# An antibody Fv against a BON domain-containing protein

The target is a BON domain-containing protein, of which the chain shown may be a single domain.

Target sequence: MRYEIRIEGHLSETLAKAFPELGHVVMSGQTVLFGPVVDEAHLYGLLARCQSLGLRVVEMRQLPD

Starting Fv: VH: QVQLVQSGAEVKKPGSSVKVSCKASGGKDSYSTTSWVRQAPGQGLEWMGWIFSILGETNYAQKFQGRVIITADESSNTAYMELNSLKSEDTAVYYCAKSLAYKPGEVIIVLLGLGGIWGQGTMVTVSS VL: DIVLTQTPLSLPVSLGDQASISCRSSQSLLDDDGTNYLHWYLQKPGQSPKLLIYKASIRASGVPDRFSGSGSGTDFTLKISRVEAEDLGVYFCSQSYSSPSTTFGAGTKLELK

Structure prediction before any mutation:
């Protein structure tokens, strides 16, 4: 399974390193994390990591294979 | 060292369509985006649209909405730009460009909207 | 839409001169993180554009240090400390503040007088 997680604002390079398993697209006003997610527990772990880092998730969706 | 190689020059009649290809060689860059930019003779650069196939996203400049179709084939590392209902003012060199990407440590960061690598250009001439 | 205005449109120089090119934006390109989404390209005659400077002041890989970018918000400058023959061509500023949408300035032709 692959997912994207859209975060409001920019991730600093230091914060981006907290998601080494994901690709990152940086644009004005948002950062998009994307990549493989092995199961729902992994997905919830990614969202919990976002929350613990104070990141505001705007959107999450499963990507087509 | 990724290189972008575009299809050859084309001469087209008004009302027809053109499809330009852009093949990435010298390495796979699955995280980058492909933008299409054109330049009429003696004119500046004009952004047409963009594709990020891994996210399933496209975006077109308003001027070209409804006439341009940008697609990608990830298996061949090739992006395509198709422009329909050609007019004489569509005579231009058409460029593809891939986003600048960099890797601080193990993380890949893609800078959207920034042409790090450009193809050689494809001249499209629209005349009767 | 964000409009970029370059001045001058033509810049005649002698080799070894310092050159300065201005780009003014119709609205601020400065993001909340302090990043300016303004970039500079050089297009040599018969060639594709090449990225020179991104985020207002960062030189792209392989770009000589005689090129420098400065400015913030709406006013940006590209400087060449000592013009060489290989620097001749058309310079474009570009913004990605409205990404994925992009706009370009009209270009500045750097040419021998």
């Amino acid at each position: 399974m692959r997912y994207e997680i859209r975060i409001e604002g920019h991730l600093s390079e230091t914060l981006a390193k907290a998601f080494p398993e994901l690709g990152h697209v940086v644009m004005s006003g948002q950062t998009v994390l994307f990549g493989p997610v092995v199961d729902e527990a992994h997905l919830y772990g990614l969202l919990a990591r976002c929350q613990s880092l104070g990141l505001r998730v705007v959107e999450m969706r499963q990507l087509p294979d | 060292q990724v290189q972008l190689v575009q299809s050859g020059a084309e001469v087209k009649k008004p009302g027809s369509s053109v499809k330009v290809s852009c093949k990435a060689s010298g390495g796979k860059d699955s995280y980058s985006t492909t933008s299409w930019v054109r330049q009429a003779p003696g004119q500046g650069l004009e952004w047409m649209g963009w594709i990020f196939s891994i996210l399933g996203e496209t975006n077109y400049a308003q001027k070209f909405q409804g006439r341009v179709i940008i697609t990608a084939d990830e298996s061949s590392n090739t992006a395509y730009m198709e422009l329909n209902s050609l007019k004489s003012e569509d005579t231009a060199v058409y460029y593809c460009a891939k986003s600048l990407a960099y890797k601080p440590g193990e993380v890949i960061i893609v800078l959207l909207g920034l042409g790090g690598i450009w193809g050689q250009g494809t001249m499209v001439t629209v005349s009767s | 839409d964000i409009v970029l205005t370059q001045t001058p449109l033509s810049l005649p120089v002698s080799l070894g001169d310092q050159a300065s090119i201005s780009c003014r934006s119709s609205q601020s390109l400065l993001d909340d993180d302090g990043t300016n989404y303004l970039h500079w390209y050089l297009q040599k005659p018969g060639q594709s554009p090449k990225l020179l400077i991104y985020k207002a002041s960062i030189r792209a890989s392989g770009v000589p240090d005689r090129f420098s970018g400065s400015g913030s918000g709406t006013d940006f400058t590209l400087k060449i400390s000592r013009v060489e023959a290989e620097d001749l061509g058309v310079y474009f500023c570009s913004q990605s503040y409205s990404s994925p949408s992009t706009t370009f300035g009209a270009g500045t032709k750097l040419e021998l007088k």

The site lies mostly on the target's strands, where Val25, Val26, Met27, Val32 and Phe34 offer nonpolar surface alongside Arg2, Glu4, Arg6, His24 and Arg61. Helical Glu13 and the loop residues Ser28 and Leu63 adjoin them. Binder residues are marked VH or VL and numbered sequentially along each chain; unmarked residues belong to the target.

All structures here are computer models, and all effects on binding are calculated from them, not measured. Each variant is compared with the parent, the best design up to that point. The first parent is the starting Fv, which the model cannot place reliably on the target.

(1) VH Tyr31His/Pro104Ser alters CDR-H1 and CDR-H3, where neither old residue has a known partner. The pair is predicted to be tolerated, without gain. A smaller ring and a freer backbone still yield no reliable placement, and the parent stays.

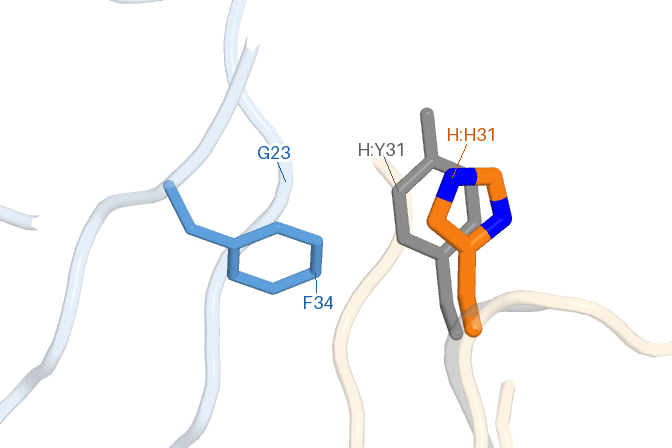
VH Tyr31His near target Gly23 and Phe34, with the old side chain gray, the new one orange and target residues blue. Only one of the repeated predictions is pictured each time, with dashes for its possible hydrogen bonds; the description keeps to bonds found in a majority of the models.

(2) VH Phe52His/Leu111Phe with VL Tyr97Arg changes CDR-H2, CDR-H3 and CDR-L3, again at positions without assignable contacts. The variant is a poorer predicted binder and is dropped. Two aromatic residues become more polar and a leucine grows, but with neither complex well defined, the cause is unknown.

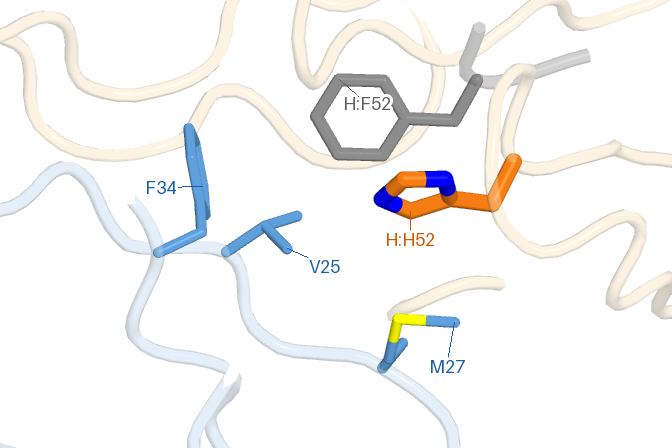
VH Phe52His beside target Val25, Met27 and Phe34.

(3) VH Val110Ile with VL Pro100Asp changes both third CDRs of the still unplaced Fv. The modelled interface improves, and this variant becomes the parent. VH Ile110 forms a main-chain hydrogen bond with the backbone of His24 and rests against Val25 and Phe34, while VL Asp100 finds no consistent partner. A β-branched, nonpolar residue plausibly suits pairing with this strand, although either mutation could be responsible.

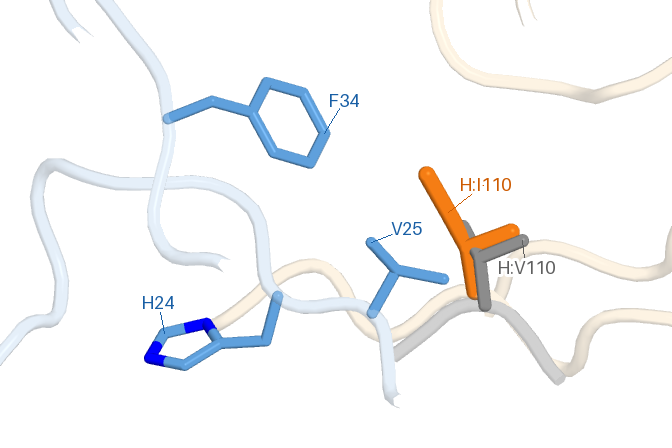
VH Val110Ile with target His24, Val25 and Phe34.

(4) VH Phe52Leu/Leu55Val shrinks two CDR-H2 residues. VH Phe52 touches Val25, Met27 and Phe34; VH Leu55 touches Glu4, Met27, Val32, Phe34 and Leu63, its backbone bonding to Arg61. The calculation finds little difference, so the parent remains. VH Leu52 keeps only Val25, and VH Val55 keeps Glu4, Leu63 and the Arg61 bond. New backbone hydrogen bonds from VH Ile110 and VH Leu112 to Val26 may offset the lost packing.

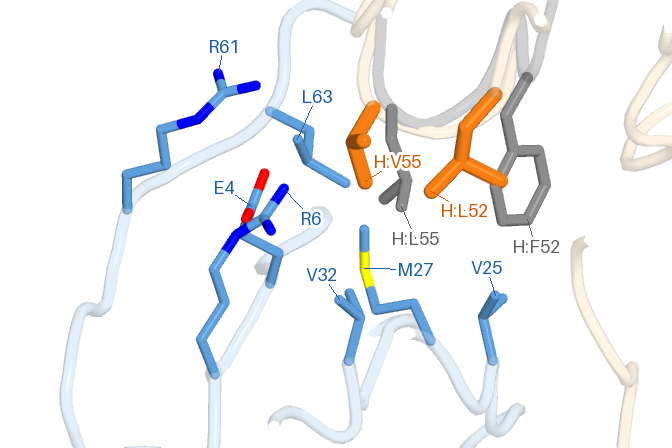
VH Leu55Val/Phe52Leu among target Glu4, Val25, Met27, Val32, Arg61 and Leu63.

(5) VH Thr33Ser/Leu112Pro replaces a CDR-H1 threonine with no persistent contact and a CDR-H3 leucine lying against Val25 and Met27. By the model, binding is about as likely as before, and neither mutation is kept. VH Ser33 remains unengaged, and VH Pro112 holds Val25 alone. VH Phe52 and VH Leu55 also leave Met27, but new contacts with Val26, including a backbone bond from VH Ile110, perhaps compensate.

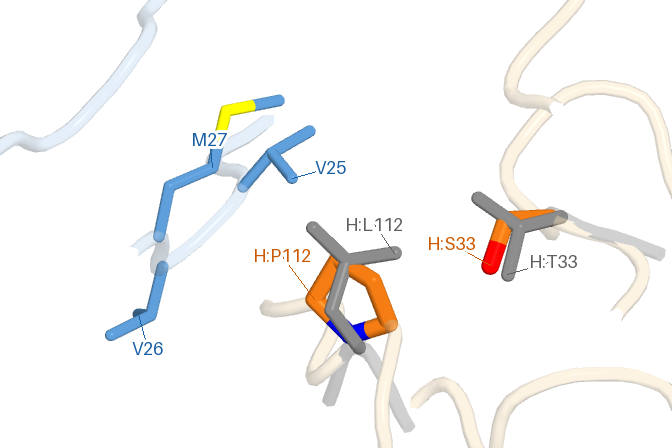
VH Leu112Pro/Thr33Ser near target Val25, Val26 and Met27.

(6) VH Ile110Tyr accompanies VL Asp31Asn/Lys55Glu. The isoleucine meets His24, Val25 and Phe34; the CDR-L1 aspartate hydrogen-bonds to His10; the CDR-L2 lysine forms a salt bridge with Glu13. The combination is predicted to be damaging and is discarded. The Fv no longer settles in a definite position. A bulky ring at the strand or a new carboxylate facing Glu13 could each contribute.

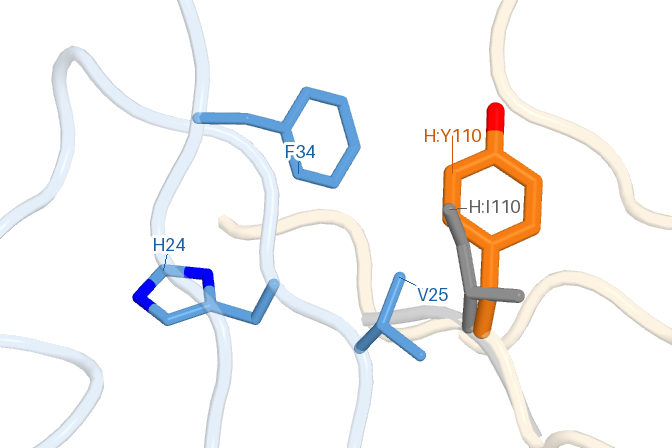
VH Ile110Tyr with target His24, Val25 and Phe34.

(7) VH Glu57Asp shortens the CDR-H2 side chain that forms a salt bridge with Arg6. This variant is less likely to bind, by the model, and the parent stands. Its placement becomes uncertain. Charge is conserved, so the carboxylate may be poorly positioned for Arg6 in this parent's loop arrangement.

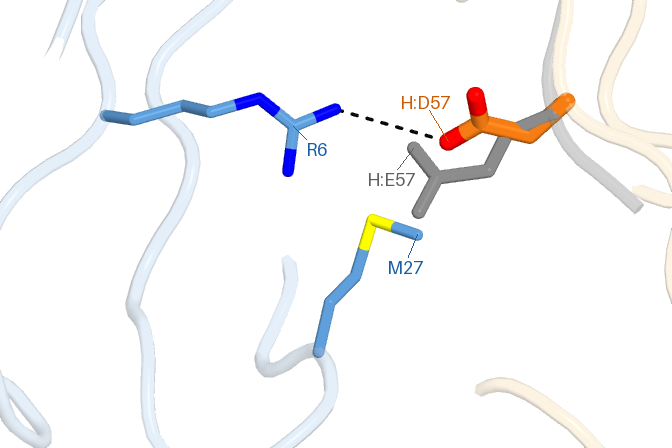
VH Glu57Asp beside target Arg6 and Met27.

(8) VH Ile110Arg with VL Lys55Arg puts arginine in place of the isoleucine at His24, Val25 and Phe34 and of the lysine paired with Glu13. The calculation strongly disfavors the variant, which is rejected. No dependable complex emerges. Since the VL change retains its charge, the likelier cause is a long cation against nonpolar Val25 and Phe34, though the two are not tested apart.

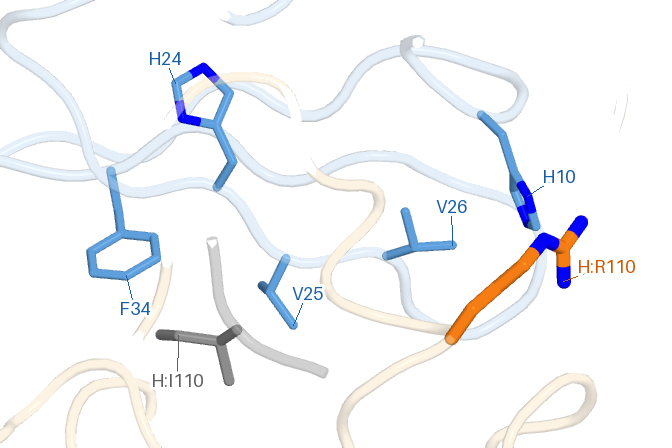
VH Ile110Arg, laid onto the parent's pose, with target His24, Val25, Val26 and Phe34.

(9) VH Leu55Phe enlarges the residue that lies against Glu4, Met27, Val32, Phe34 and Leu63. The mutation is predicted to be neutral, leaving the parent in place. The ring reaches the same partners, so the patch apparently has room for it. However, the backbone bond to Arg61 disappears, VH Phe52 and VH Ile54 leave Phe34, and VH Tyr102 loses a hydrogen bond to Glu13, which may cancel any benefit.

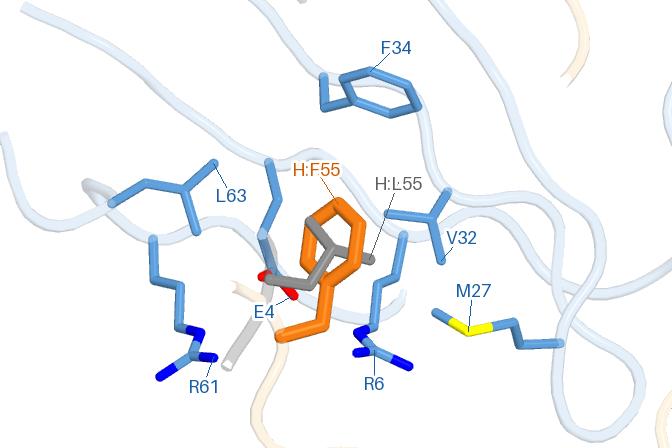
VH Leu55Phe among target Glu4, Met27, Val32, Phe34, Arg61 and Leu63.

(10) VL Tyr37Lys replaces a CDR-L1 ring that only grazes His10. Predicted binding is essentially unchanged, and the tyrosine stays. The lysine makes no lasting contact, while VL Asp32 gains His10, VL Asp33 leaves Ser12 and VH Trp50 leaves Met27. The position seems too peripheral to matter much.

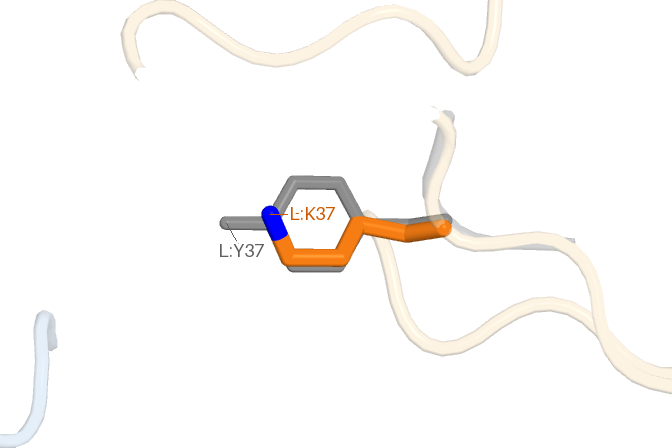
VL Tyr37Lys, with the old binder laid onto the new pose and no target residue close enough to draw.

(11) VH Ile108Ser changes a CDR-H3 residue whose only contact is a backbone-to-backbone hydrogen bond with His24. The mutation is predicted to be advantageous and is carried forward. The serine keeps that bond, and its main chain bonds further to His24. VH Tyr102 now reaches the Glu21 backbone, Leu22 and Gly23, although CDR-H2 gives up some packing on Met27 and Phe34. Removing a bulky side chain that made no contact may let the loop sit closer to the strand.

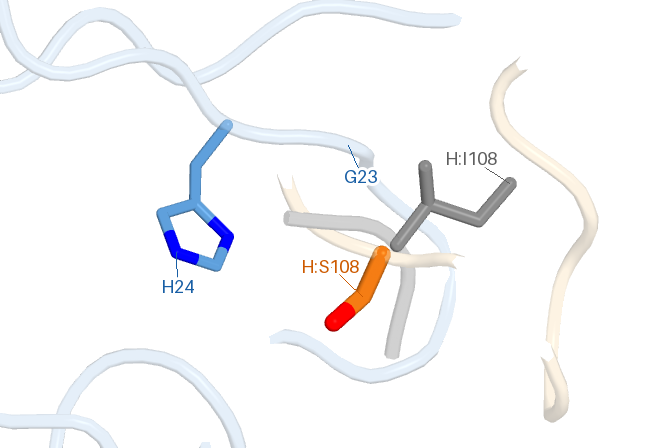
VH Ile108Ser beside target Gly23 and His24.

(12) VH Tyr31Asn/Ile109Met/Ile110Val alters the tyrosine touching Arg2 and Phe34, the isoleucine against His24, and the isoleucine on Val25 and Phe34. The modelled interface is about as good as the parent's, which is retained. VH Asn31 merely brushes Arg2, VH Met109 still meets His24, and VH Val110 keeps Phe34 and its backbone bond to His24 but loses Val25. Strand pairing may matter more here than exact side-chain size.

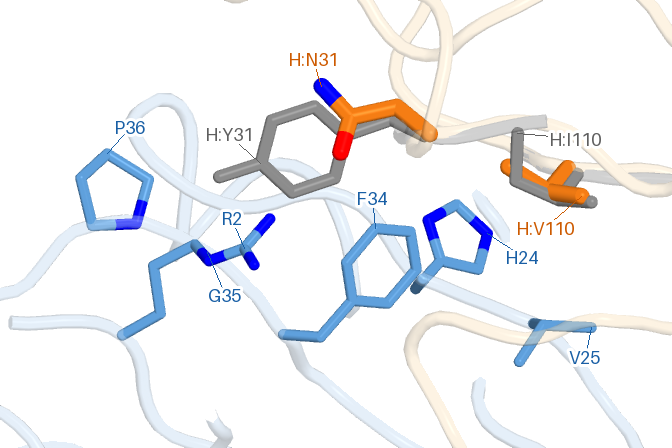
VH Ile110Val/Tyr31Asn near target Arg2, His24, Val25 and Phe34.

(13) VH Leu55Tyr with VL Asp33Ala replaces a leucine now touching Glu4, Val32 and Leu63 and an aspartate whose backbone bonds to that of Glu13. The modelled interface deteriorates, and both are set aside. VH Tyr55 hydrogen-bonds to Glu4 and meets Met27 but loses Val32 and Leu63, while VL Ala33 touches only Ser12. The salt bridge from VH Glu57 to Arg6 also breaks. The hydroxyl may draw the ring off the nonpolar patch, though the VL mutation could share the cost.

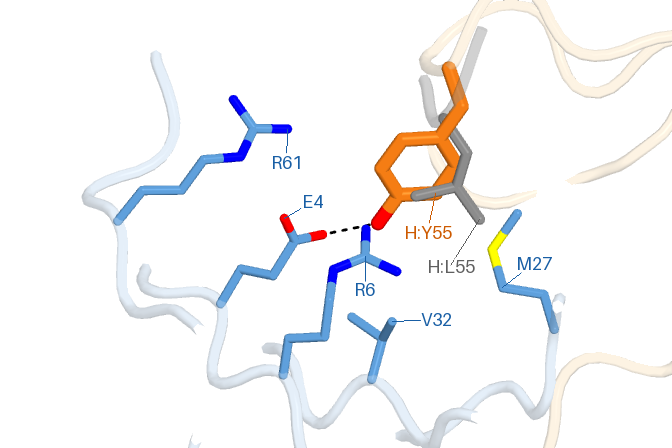
VH Leu55Tyr, with the old binder laid onto the new pose, among target Glu4, Arg6, Met27 and Val32.

(14) VH Leu55Phe/Glu57Asp/Ile109Ser changes the leucine on Glu4, Val32 and Leu63, the glutamate that pairs with Arg6 and touches Met27, and the isoleucine against His24. The variant is a much better predicted binder and becomes the parent. VH Phe55 adds Met27 and Phe34 to the leucine's partners. VH Asp57 keeps both of the glutamate's and hydrogen-bonds to Ser28, while VH Ser109 just skims Val25 and Val26. VH Trp50 and VH Phe52 regain Met27, and the VH Ile54 backbone bonds to Arg61. Neither CDR-H2 mutation helped alone in an earlier parent, so the predicted gain may depend on their combination or on the CDR-H3 serines.

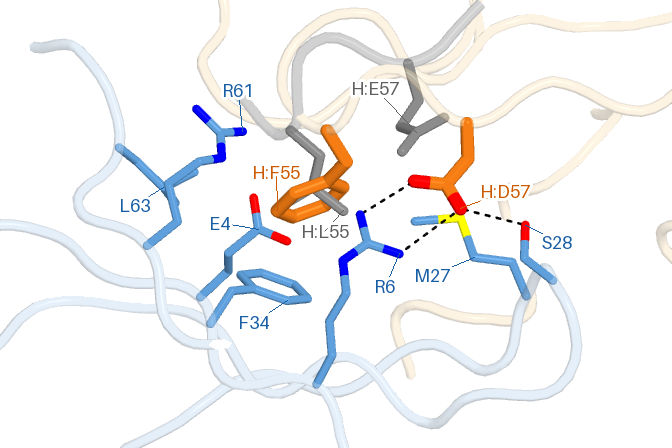
VH Leu55Phe/Glu57Asp among target Glu4, Arg6, Met27, Ser28, Phe34 and Leu63.

(15) VH Phe52Leu removes the ring lying on Val25 and Met27. By the model, the variant is far less likely to bind, and the phenylalanine stays. The complex loses its defined arrangement. The same mutation was tolerated in variant 4 alongside VH Leu55Val, which suggests that the need for this ring depends on its neighbors.

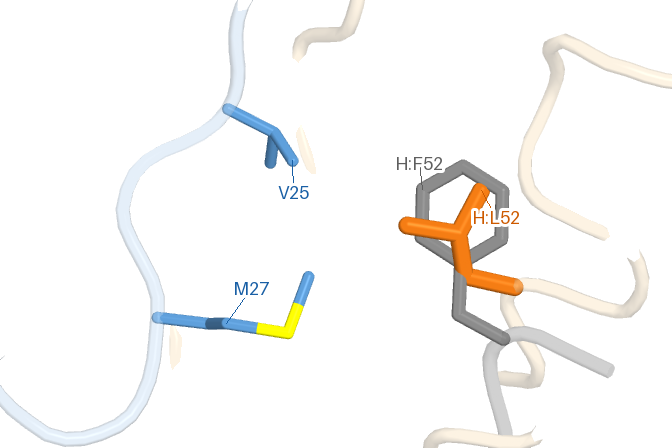
VH Phe52Leu beside target Val25 and Met27.

(16) VH Phe52Ile puts a β-branched side chain at the same contact with Val25 and Met27. It is predicted to be severely damaging and is not adopted. The isoleucine scarcely reaches Met27, VH Phe55 loses that residue, and VH Asp57 loses its bond to Ser28, despite new CDR-H3 contacts with Lys17, Gly23 and His24. In this parent, the flat ring probably helps seat the rest of CDR-H2.

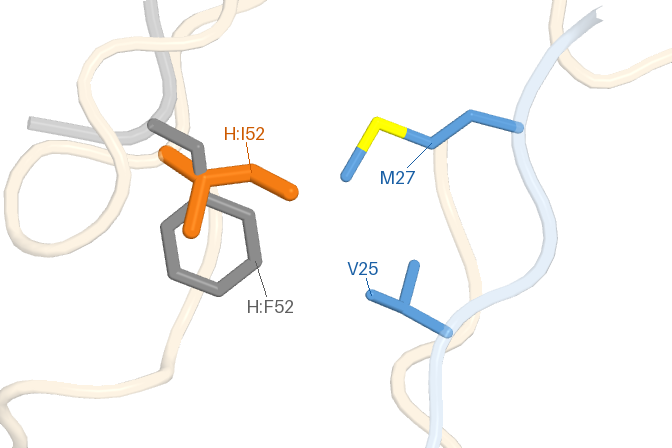
VH Phe52Ile beside target Val25 and Met27.

(17) VH Trp50Leu/Phe55Gln replaces the CDR-H2 indole on Met27 and the ring spanning Glu4, Met27, Val32, Phe34 and Leu63. The pair is heavily disfavored by the calculation, and the parent is kept. The model can no longer position the Fv with confidence. Lost aromatic cover over Met27 and a polar amide on a largely nonpolar patch are both plausible causes.

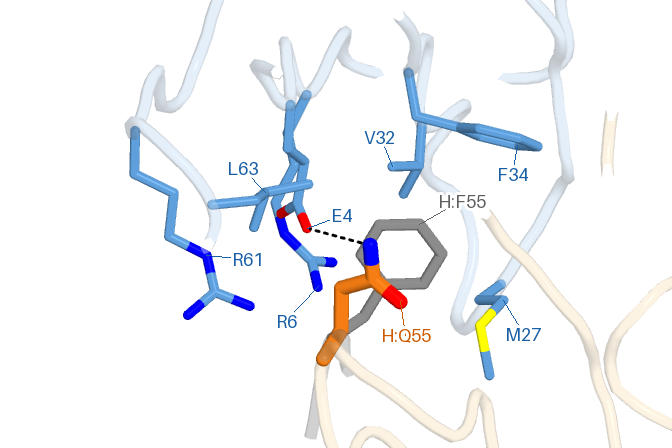
VH Phe55Gln among target Glu4, Met27, Val32, Phe34 and Leu63.

The best design overall is variant 14, a far better predicted binder than the starting Fv, with a confidently modelled interface. It carries VH Leu55Phe/Glu57Asp/Ile108Ser/Ile109Ser/Val110Ile and VL Pro100Asp.

Final Fv: VH: QVQLVQSGAEVKKPGSSVKVSCKASGGKDSYSTTSWVRQAPGQGLEWMGWIFSIFGDTNYAQKFQGRVIITADESSNTAYMELNSLKSEDTAVYYCAKSLAYKPGEVSSILLGLGGIWGQGTMVTVSS VL: DIVLTQTPLSLPVSLGDQASISCRSSQSLLDDDGTNYLHWYLQKPGQSPKLLIYKASIRASGVPDRFSGSGSGTDFTLKISRVEAEDLGVYFCSQSYSSDSTTFGAGTKLELK

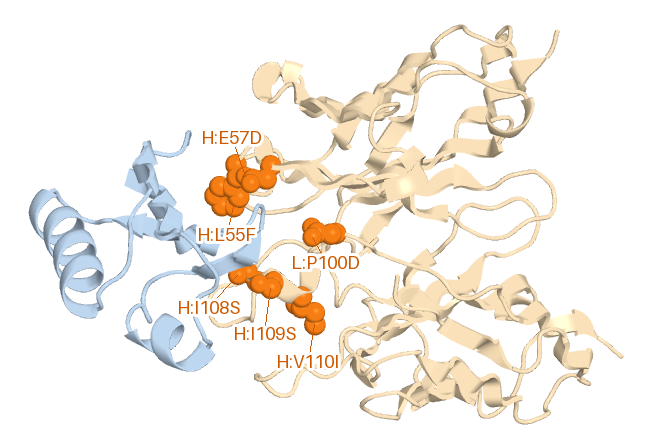
The whole final complex, with the target pale blue, the binder pale orange and side chains that differ from the start as orange spheres.

The predictions favor an interface led by CDR-H2. Aromatic VH Trp50, Phe52 and Phe55 gather around the target's Met27, with VH Phe52 extending to Val25 and VH Phe55 to Val32, Phe34 and Leu63. At the rim, they favor a carboxylate at VH 57 for Arg6, with aspartate succeeding only in the later combination, where it also reaches Ser28. The VH Ile54 backbone bonds to Arg61, and VH Tyr31 bonds to Arg2, though that tyrosine appears replaceable.

In CDR-H3, the model prefers a small serine at VH 108, which ends up bonded to the backbone of His24, and accepts a β-branched nonpolar residue at VH 110. VH Tyr102 covers Phe34 and VH Leu112 covers Val25. VL contributes little, and its Asp33 lies close to the like-charged Glu13.

The calculations argue against replacing the ring at VH 52 with leucine or isoleucine in the final setting. They also caution against tyrosine or glutamine at VH 55 and tyrosine or arginine at VH 110, although each of these appears only with other mutations.